User: The target is a glycosyltransferase family 2 protein from Paenibacillaceae.

Target sequence: MRLSIIMPVYNAGYYLEEAVESISNQTWNGEKEIIIVDDQSEDQSFATAQRLGDRVISVEHGGAAKARNVGLKMACGDYVLFLDADDVLSQDALDNLFTAMEDESNCVVVYGKAKDFISPELSSEQRMKLKARENGYGGVLPGCALIKKSVFDRNGYFDENLSSGETVDWMMSLKETRAVVREINQVTLRRRLHMTNTGRLKREEEMKNYAAILRKRMSKE

Starting minibinder: NDEEDKKKFQEKAQEFLELAGKIDPKLGKKLRKKFKEAEEKDEDFFDPALDLPRDFLVALIFKD

In silico complex, binder last:
């Protein structure tokens, strides 16, 4: 079994090495390839990616959904996992995800839980503005999911017109096909909280995208 | 301008809550309660750990 880990990167070079180390430190012994798609970063991200990834490409700026689709088209593995450059896999994440995938032959997606952590470089004042969830939480986060690559042939790729929510949109479409999706209770992803992934204008845009996703489903009868 | 941005966000949040209530009234009511609780606690809606609209969509995905 081969796994392609696809990492979209945009101005996240500071965190990228830790994210890649979390892949290298996995207890799972299967074959992995690390594909890094740089979304035309302005910082040191691309140079860092070139030191760390097995396959690395820079593309014209187009957002995470486009970068994930580029990486997906490059992927040679039977399975894929999309890891954001600022997140960290739990050490036993791949063992837990593959065990659940193999326990049921019809399963095409396994989701683990995420758990937040506050990035250690933040000041005490910055930490006070962030609230990490105390427990693991279920989520359709890219890094929580182990996906059979072949399912993209039937369900399609990510909607590149969405600036956020593309993995949720994709999963809602998948569930409409009655595909077998499993959720496991183990934490498989540690989600980094830091100041550069917040902002009121960004939340307004996210709200618009989530509303569009809902409206898409309301028009079905 | 902070007040104007906050008002725009709240208008978008209200639009989302109306959509949520139409799709799943029970989950939509629960979401509206969580938004109200966050406002009463003077919590910031841009806290990544409190992504309430996404949580609603995830609940719809795993609703069965």
């Amino acid at each position: 079994m081969r796994l392609s880990i696809i990492m979209p990167v945009y101005n996240a070079g500071y965190y990228l090495e830790e994210a890649v180390e979390s892949i290298s430190n996995q207890t799972w012994n299967g074959e992995k390839e690390i594909i890094i798609v740089d979304d035309q970063s302005e910082d040191q991200s691309f140079a860092t990616a070139q030191r760390l990834g097995d396959r690395v490409i820079s593309v014209e700026h187009g957002g995470a959904a486009k970068a994930r689709n580029v990486g997906l088209k490059m992927a040679c593995g039977d399975y894929v996992l999309f890891l954001d450059a600022d997140d960290v896999l739990s050490q036993d994440a791949l063992d837990n995800l593959f065990t659940a995938m193999e326990d049921e032959s019809n399963c095409v997606v396994v989701y683990g839980k995420a758990k937040d952590f506050i990035s250690p470089e933040l000041s005490s004042e910055q930490r006070m503005k962030l609230k990490a969830r105390e427990n693991g939480y279920g989520g359709v986060l890219p890094g929580c999911a182990l996906i059979k690559k072949s399912v993209f042939d039937r369900n399609g790729y990510f909607d590149e017109n969405l600036s956020s929510g593309e993995t949720v949109d994709w999963m809602m479409s998948l569930k409409e096909t009655r595909a077998v999706v499993r959720e496991i209770n183990q934490v498989t992803l540690r989600r980094r909280l830091h100041m550069t992934n917040t902002g009121r204008l960004k939340r307004e845009e996210e709200m618009k995208n989530y509303a569009a996703i809902l409206r898409k489903r309301m028009s079905k009868e | 301008n902070d007040e104007e941005d906050k008002k725009k966000f709240q208008e978008k949040a209200q639009e989302f809550l109306e959509l949520a209530g139409k799709i799943d009234p029970k989950l939509g009511k629960k979401l509206r309660k969580k938004f109200k609780e966050a406002e009463e606690k003077d919590e910031d809606f841009f806290d990544p750990a409190l992504d309430l609209p996404r949580d609603f969509l995830v609940a719809l995905i795993f609703k069965d």

Advisor: All structures and outcomes discussed here are computed predictions, not experimental measurements.

User: What do I23A, E43P and A49L do together? Binder Ile23 touches target Leu214 and Met218, Glu43 pairs with target Lys131, and Ala49's backbone hydrogen-bonds to target Arg133.

Advisor: Predicted affinity barely changes, so the starting design remains the baseline. Ala23 keeps both partners, while Pro43 and Leu49 make no lasting contact. A new salt bridge from binder Asp47 to target Arg203 may offset the losses.

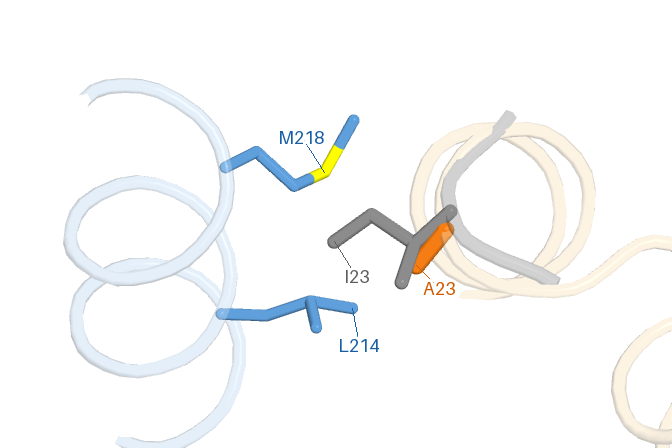
I23A beside target Leu214 and Met218, with the old side chain gray, the new one orange and target residues blue. The close-ups each come from a single predicted structure, whose polar contacts are dashed; some don't hold up in repeat predictions, and the text doesn't count them.

User: What about F46Q? Binder Phe46 rests against target Gly199, Arg200 and Arg203.

Advisor: The substitution is predicted to be tolerated, but is not kept. Gln46 only grazes the arginines, suggesting that the ring contributes little.

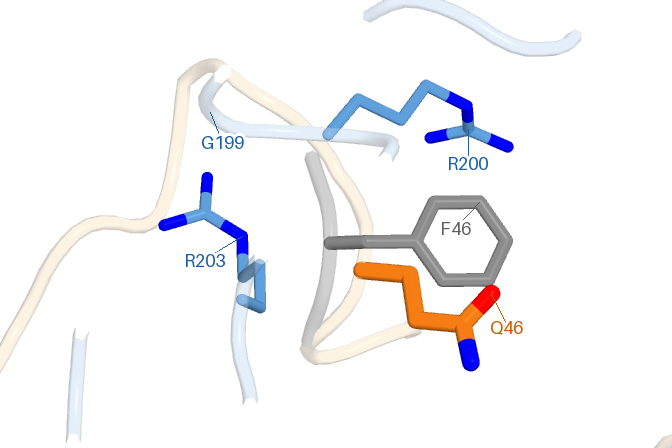
F46Q near target Gly199, Arg200 and Arg203.

User: And D5Y, F9R and L57A? Binder Asp5 touches target Arg200, Phe9 meets target Arg203 and Met207, and Leu57 sits among target Val168, Tyr210 and Leu214.

Advisor: This variant is predicted to bind worse. Tyr5 reaches target Arg200 and Met207, but Arg9 and Ala57 hardly reach the target. Lost hydrophobic packing is a likely cause, though no substitution is isolated.

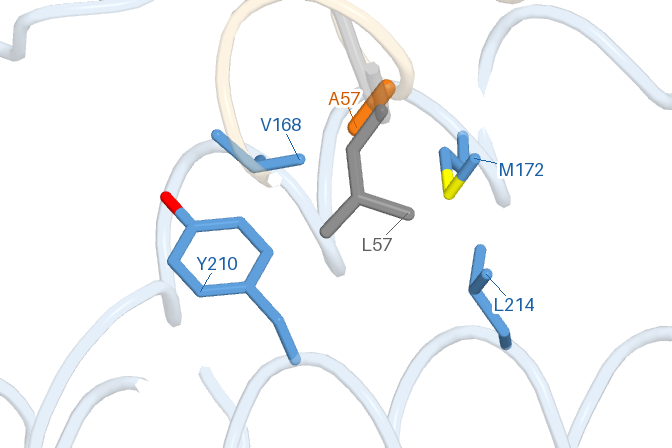
L57A among target Val168, Met172, Tyr210 and Leu214.

User: How do L50E, D55W and I61M fare in the binder's third helix? Leu50 has no stable partner, Asp55 pairs with target Arg133, and Ile61 touches target Val140, Met171 and Met172.

Advisor: Predicted affinity falls. Glu50 lies near the like-charged target Glu206, Trp55 loses the salt bridge, and Met61 trades target Val140 for Lys175. Poorer charge matching may be responsible.

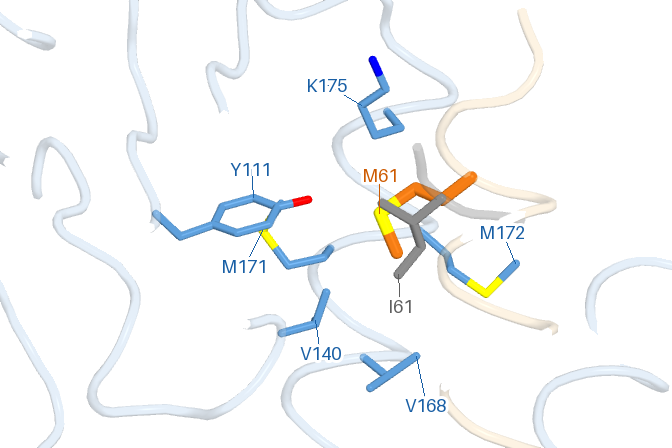
I61M near target Val140, Met171, Met172 and Lys175.

User: What if F46E replaces the ring lying against target Gly199, Arg200 and Arg203?

Advisor: It is computed to be neutral, and the baseline stays. Glu46 keeps those neighbors, forms a salt bridge with target Arg200 and hydrogen-bonds to its backbone. These bonds may merely compensate for removing the ring.

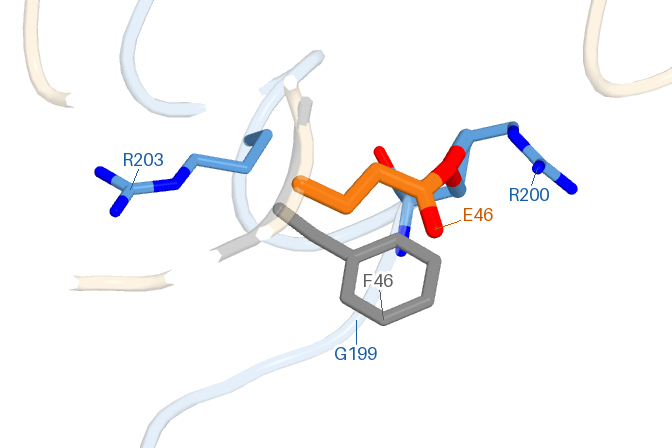
F46E beside target Gly199, Arg200 and Arg203.

User: In the binder's first helix, Asp2 forms a salt bridge with target Arg200. What does D2Y do?

Advisor: Predicted affinity rises, and this variant becomes the baseline. Tyr2 lies against target Arg200, while binder Asp5 takes over the salt bridge. The arginine plausibly benefits from gaining an aromatic neighbor while retaining a charge partner.

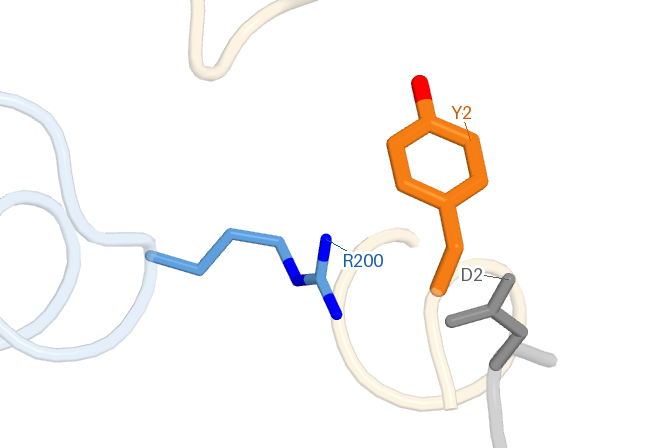
D2Y at target Arg200, with the old binder overlaid on the new pose.

User: What follows from Y2E, given Tyr2's contact with target Arg200?

Advisor: The substitution is computed to be unfavorable, so Tyr2 stays. Glu2 pairs with the arginine, and binder Asp5 loses its bridge. Both acids trail tyrosine here, suggesting that ring packing is worth more than charge at this position.

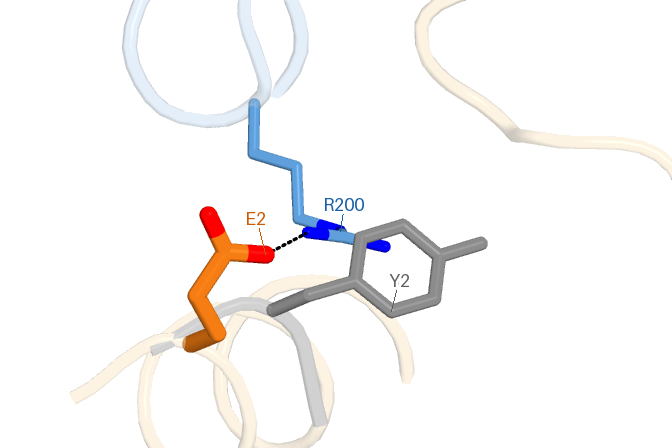
Y2E beside target Arg200.

User: Consider K8R, I23Y and L57F. Binder Lys8 grazes target Glu204, Ile23 touches target Met218, and Leu57 meets target Val168, Tyr210 and Leu214.

Advisor: Together they are predicted to be advantageous, and all join the baseline. Arg8 forms a salt bridge with target Glu204. Tyr23 adds target Met172 and Leu214 to its contacts, and Phe57 adds target Met172 and Ile213. The rings probably fill this hydrophobic surface more fully, but the credit cannot be divided.

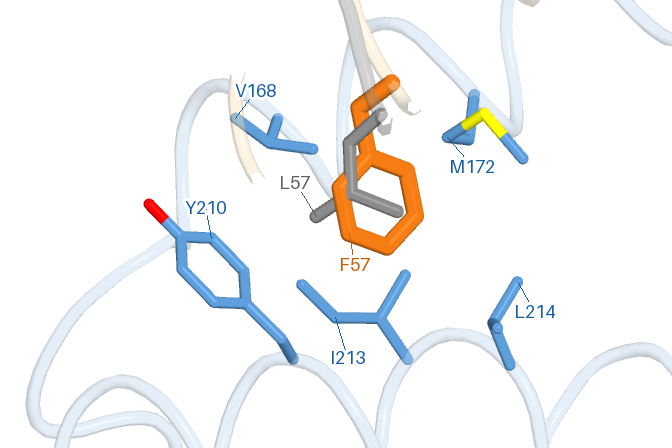
L57F among target Val168, Met172, Tyr210, Ile213 and Leu214.

User: Binder Phe16 covers target Met207, Tyr210, Ala211 and Leu214. How does F16V compare?

Advisor: It is predicted to bind about as well, and Phe16 stays. Val16 loses target Leu214 but holds the rest, so a smaller hydrophobic group seems sufficient.

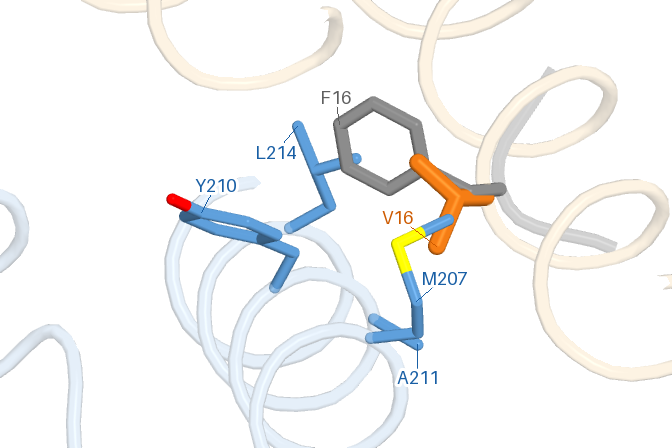
F16V against target Met207, Tyr210, Ala211 and Leu214.

User: What about K22Y, A49E and L50E? Binder Lys22 touches target Met218, Ala49 touches target Arg133, and Leu50's backbone hydrogen-bonds to target Arg203.

Advisor: The combination is predicted to be severely damaging. The binder cannot be placed reliably, so contacts cannot explain the result. Both variants containing Glu50 do worse, which hints at repulsion from target Glu206, but neither tests it alone.

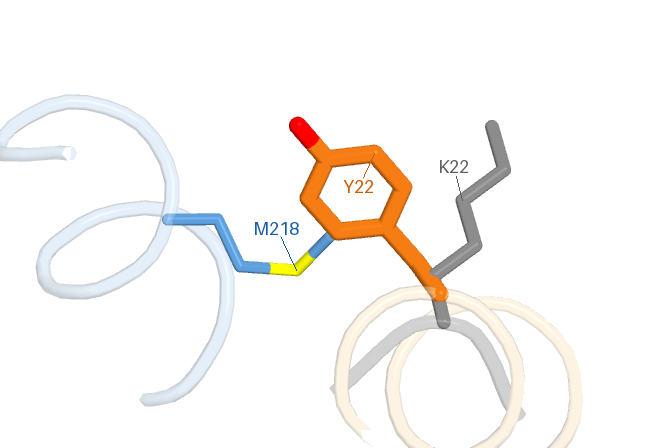
K22Y near target Met218, with the variant overlaid on the earlier design's pose.

User: And L19H? Binder Leu19 lies against target Ala211, Leu214, Arg215 and Met218.

Advisor: Predicted affinity falls. His19 gains a hydrogen bond to target Arg215 but loses target Ala211. A polar ring probably suits this largely nonpolar patch less well than leucine.

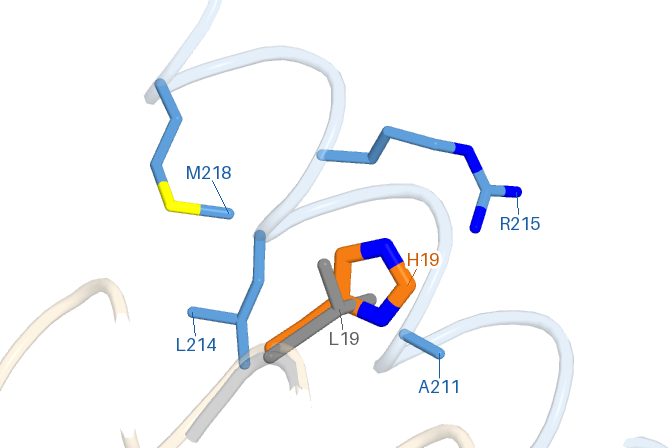
L19H among target Ala211, Leu214, Arg215 and Met218.

User: Pro53, in the binder's third helix, touches target Met207 and Tyr210. What happens with P53A?

Advisor: This is computed to be favorable and is carried forward. Ala53 keeps the same partners, while binder Asp47 gains a salt bridge with target Arg203. The local contacts do not explain the gain, but alanine may allow a more regular helix by restoring the backbone NH that proline lacks.

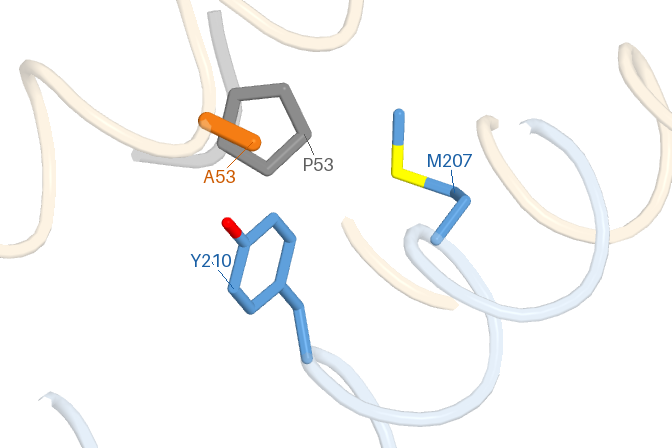
P53A beside target Met207 and Tyr210.

User: What does R8H do, where binder Arg8 pairs with target Glu204?

Advisor: Predicted affinity holds roughly steady, and Arg8 stays. His8 only brushes the glutamate, so that salt bridge appears dispensable.

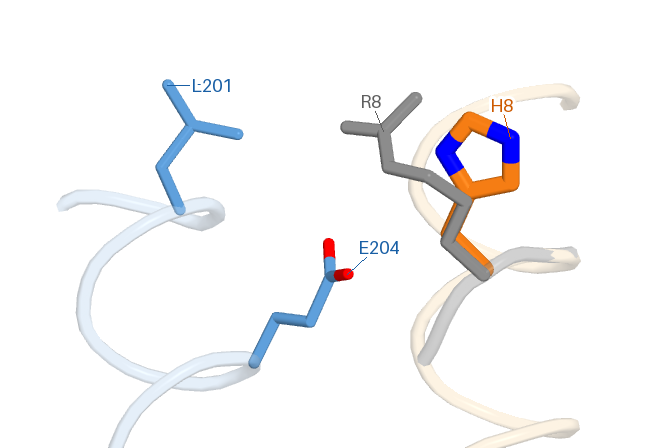
R8H near target Leu201 and Glu204.

User: How about R8Y, K12S and F57K? Binder Arg8 pairs with target Glu204, Lys12 touches target Met207 and Lys208, and Phe57 sits among target Val168, Met172, Tyr210, Ile213 and Leu214.

Advisor: This variant is predicted to bind far worse. Tyr8 and Ser12 make only glancing contact. Lys57 hydrogen-bonds to target Tyr210 but loses target Met172, Ile213 and Leu214. Placing a charge in that hydrophobic pocket is a likely cost, although the other substitutions may contribute.

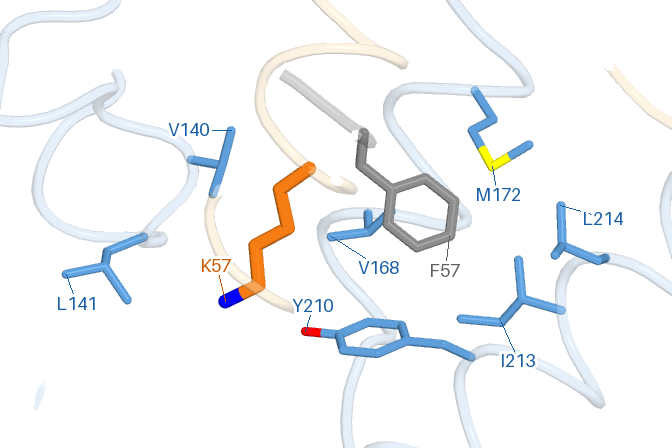
F57K among target Val140, Val168, Met172, Tyr210, Ile213 and Leu214.

User: What of D5Y, K12L and K22L? Binder Asp5 pairs with target Arg200, Lys12 meets target Met207 and Lys208, and Lys22 touches target Met218.

Advisor: They are predicted to be tolerated, leaving the baseline unchanged. Tyr5 gives up the salt bridge, both it and Leu12 add contact with target Glu204, and Leu22 stays on the methionine. Extra packing may balance the lost charge pair.

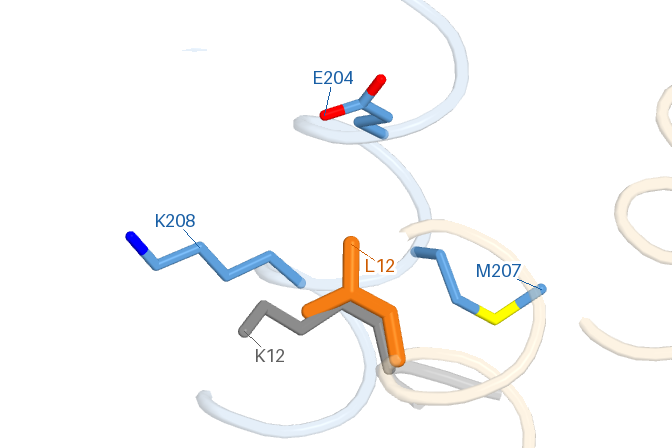
K12L near target Glu204, Met207 and Lys208.

User: And D5E, which lengthens the acid paired with target Arg200?

Advisor: The change is computed to be neutral and is not kept. Glu5 makes the same salt bridge, presumably because the flexible arginine accommodates either length.

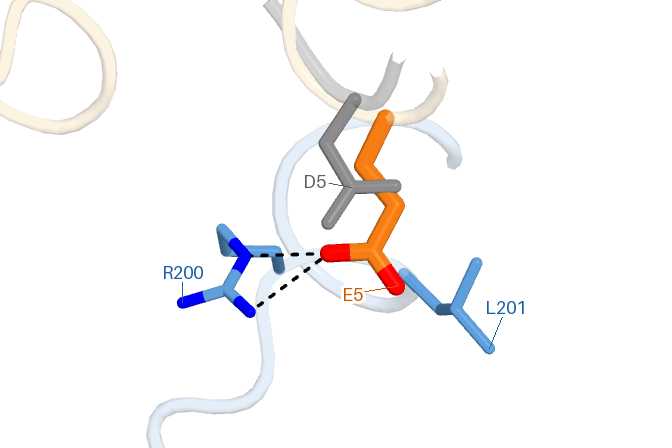
D5E beside target Arg200 and Leu201.

User: What does K22E do, where binder Lys22 touches target Met218?

Advisor: Predicted affinity is about the same, so Lys22 stays. Glu22 also rests on the methionine, suggesting that this contact depends little on charge.

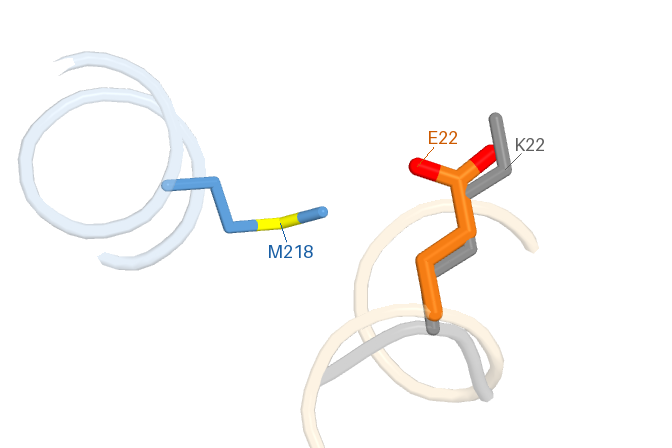
K22E beside target Met218.

User: Which design is best overall?

Advisor: It carries D2Y, K8R, I23Y, P53A and L57F, and is predicted to bind far better than the start, with a confidently modelled interface.

Final sequence: NYEEDKKRFQEKAQEFLELAGKYDPKLGKKLRKKFKEAEEKDEDFFDPALDLARDFFVALIFKD

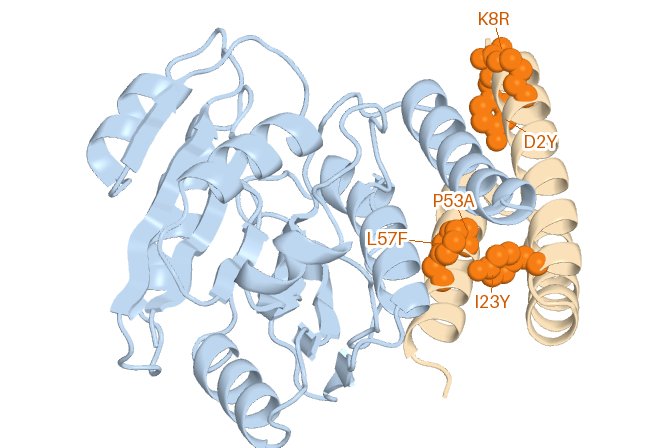
The final complex, with the target pale blue, the binder pale orange and side chains that differ from the start as orange spheres.

User: What does this target want from a binder?

Advisor: The predictions favor hydrophobic coverage of target Val168, Met172, Met207, Tyr210, Leu214 and Met218. Binder Phe16, Leu19, Tyr23 and Phe57 supply much of it, with valine sufficient at 16 and the rings at 23 and 57 supported only as part of a group. They also favor tyrosine at binder position 2 against target Arg200, and alanine over proline at 53. Binder positions 5, 8, 22 and 46 accept varied side chains.

In the binder, the predictions argue against an acid at 2 and histidine at 19. Less certainly, since the evidence comes from combined substitutions, they disfavor a small or charged residue at 57 and glutamate at 50, near target Glu206.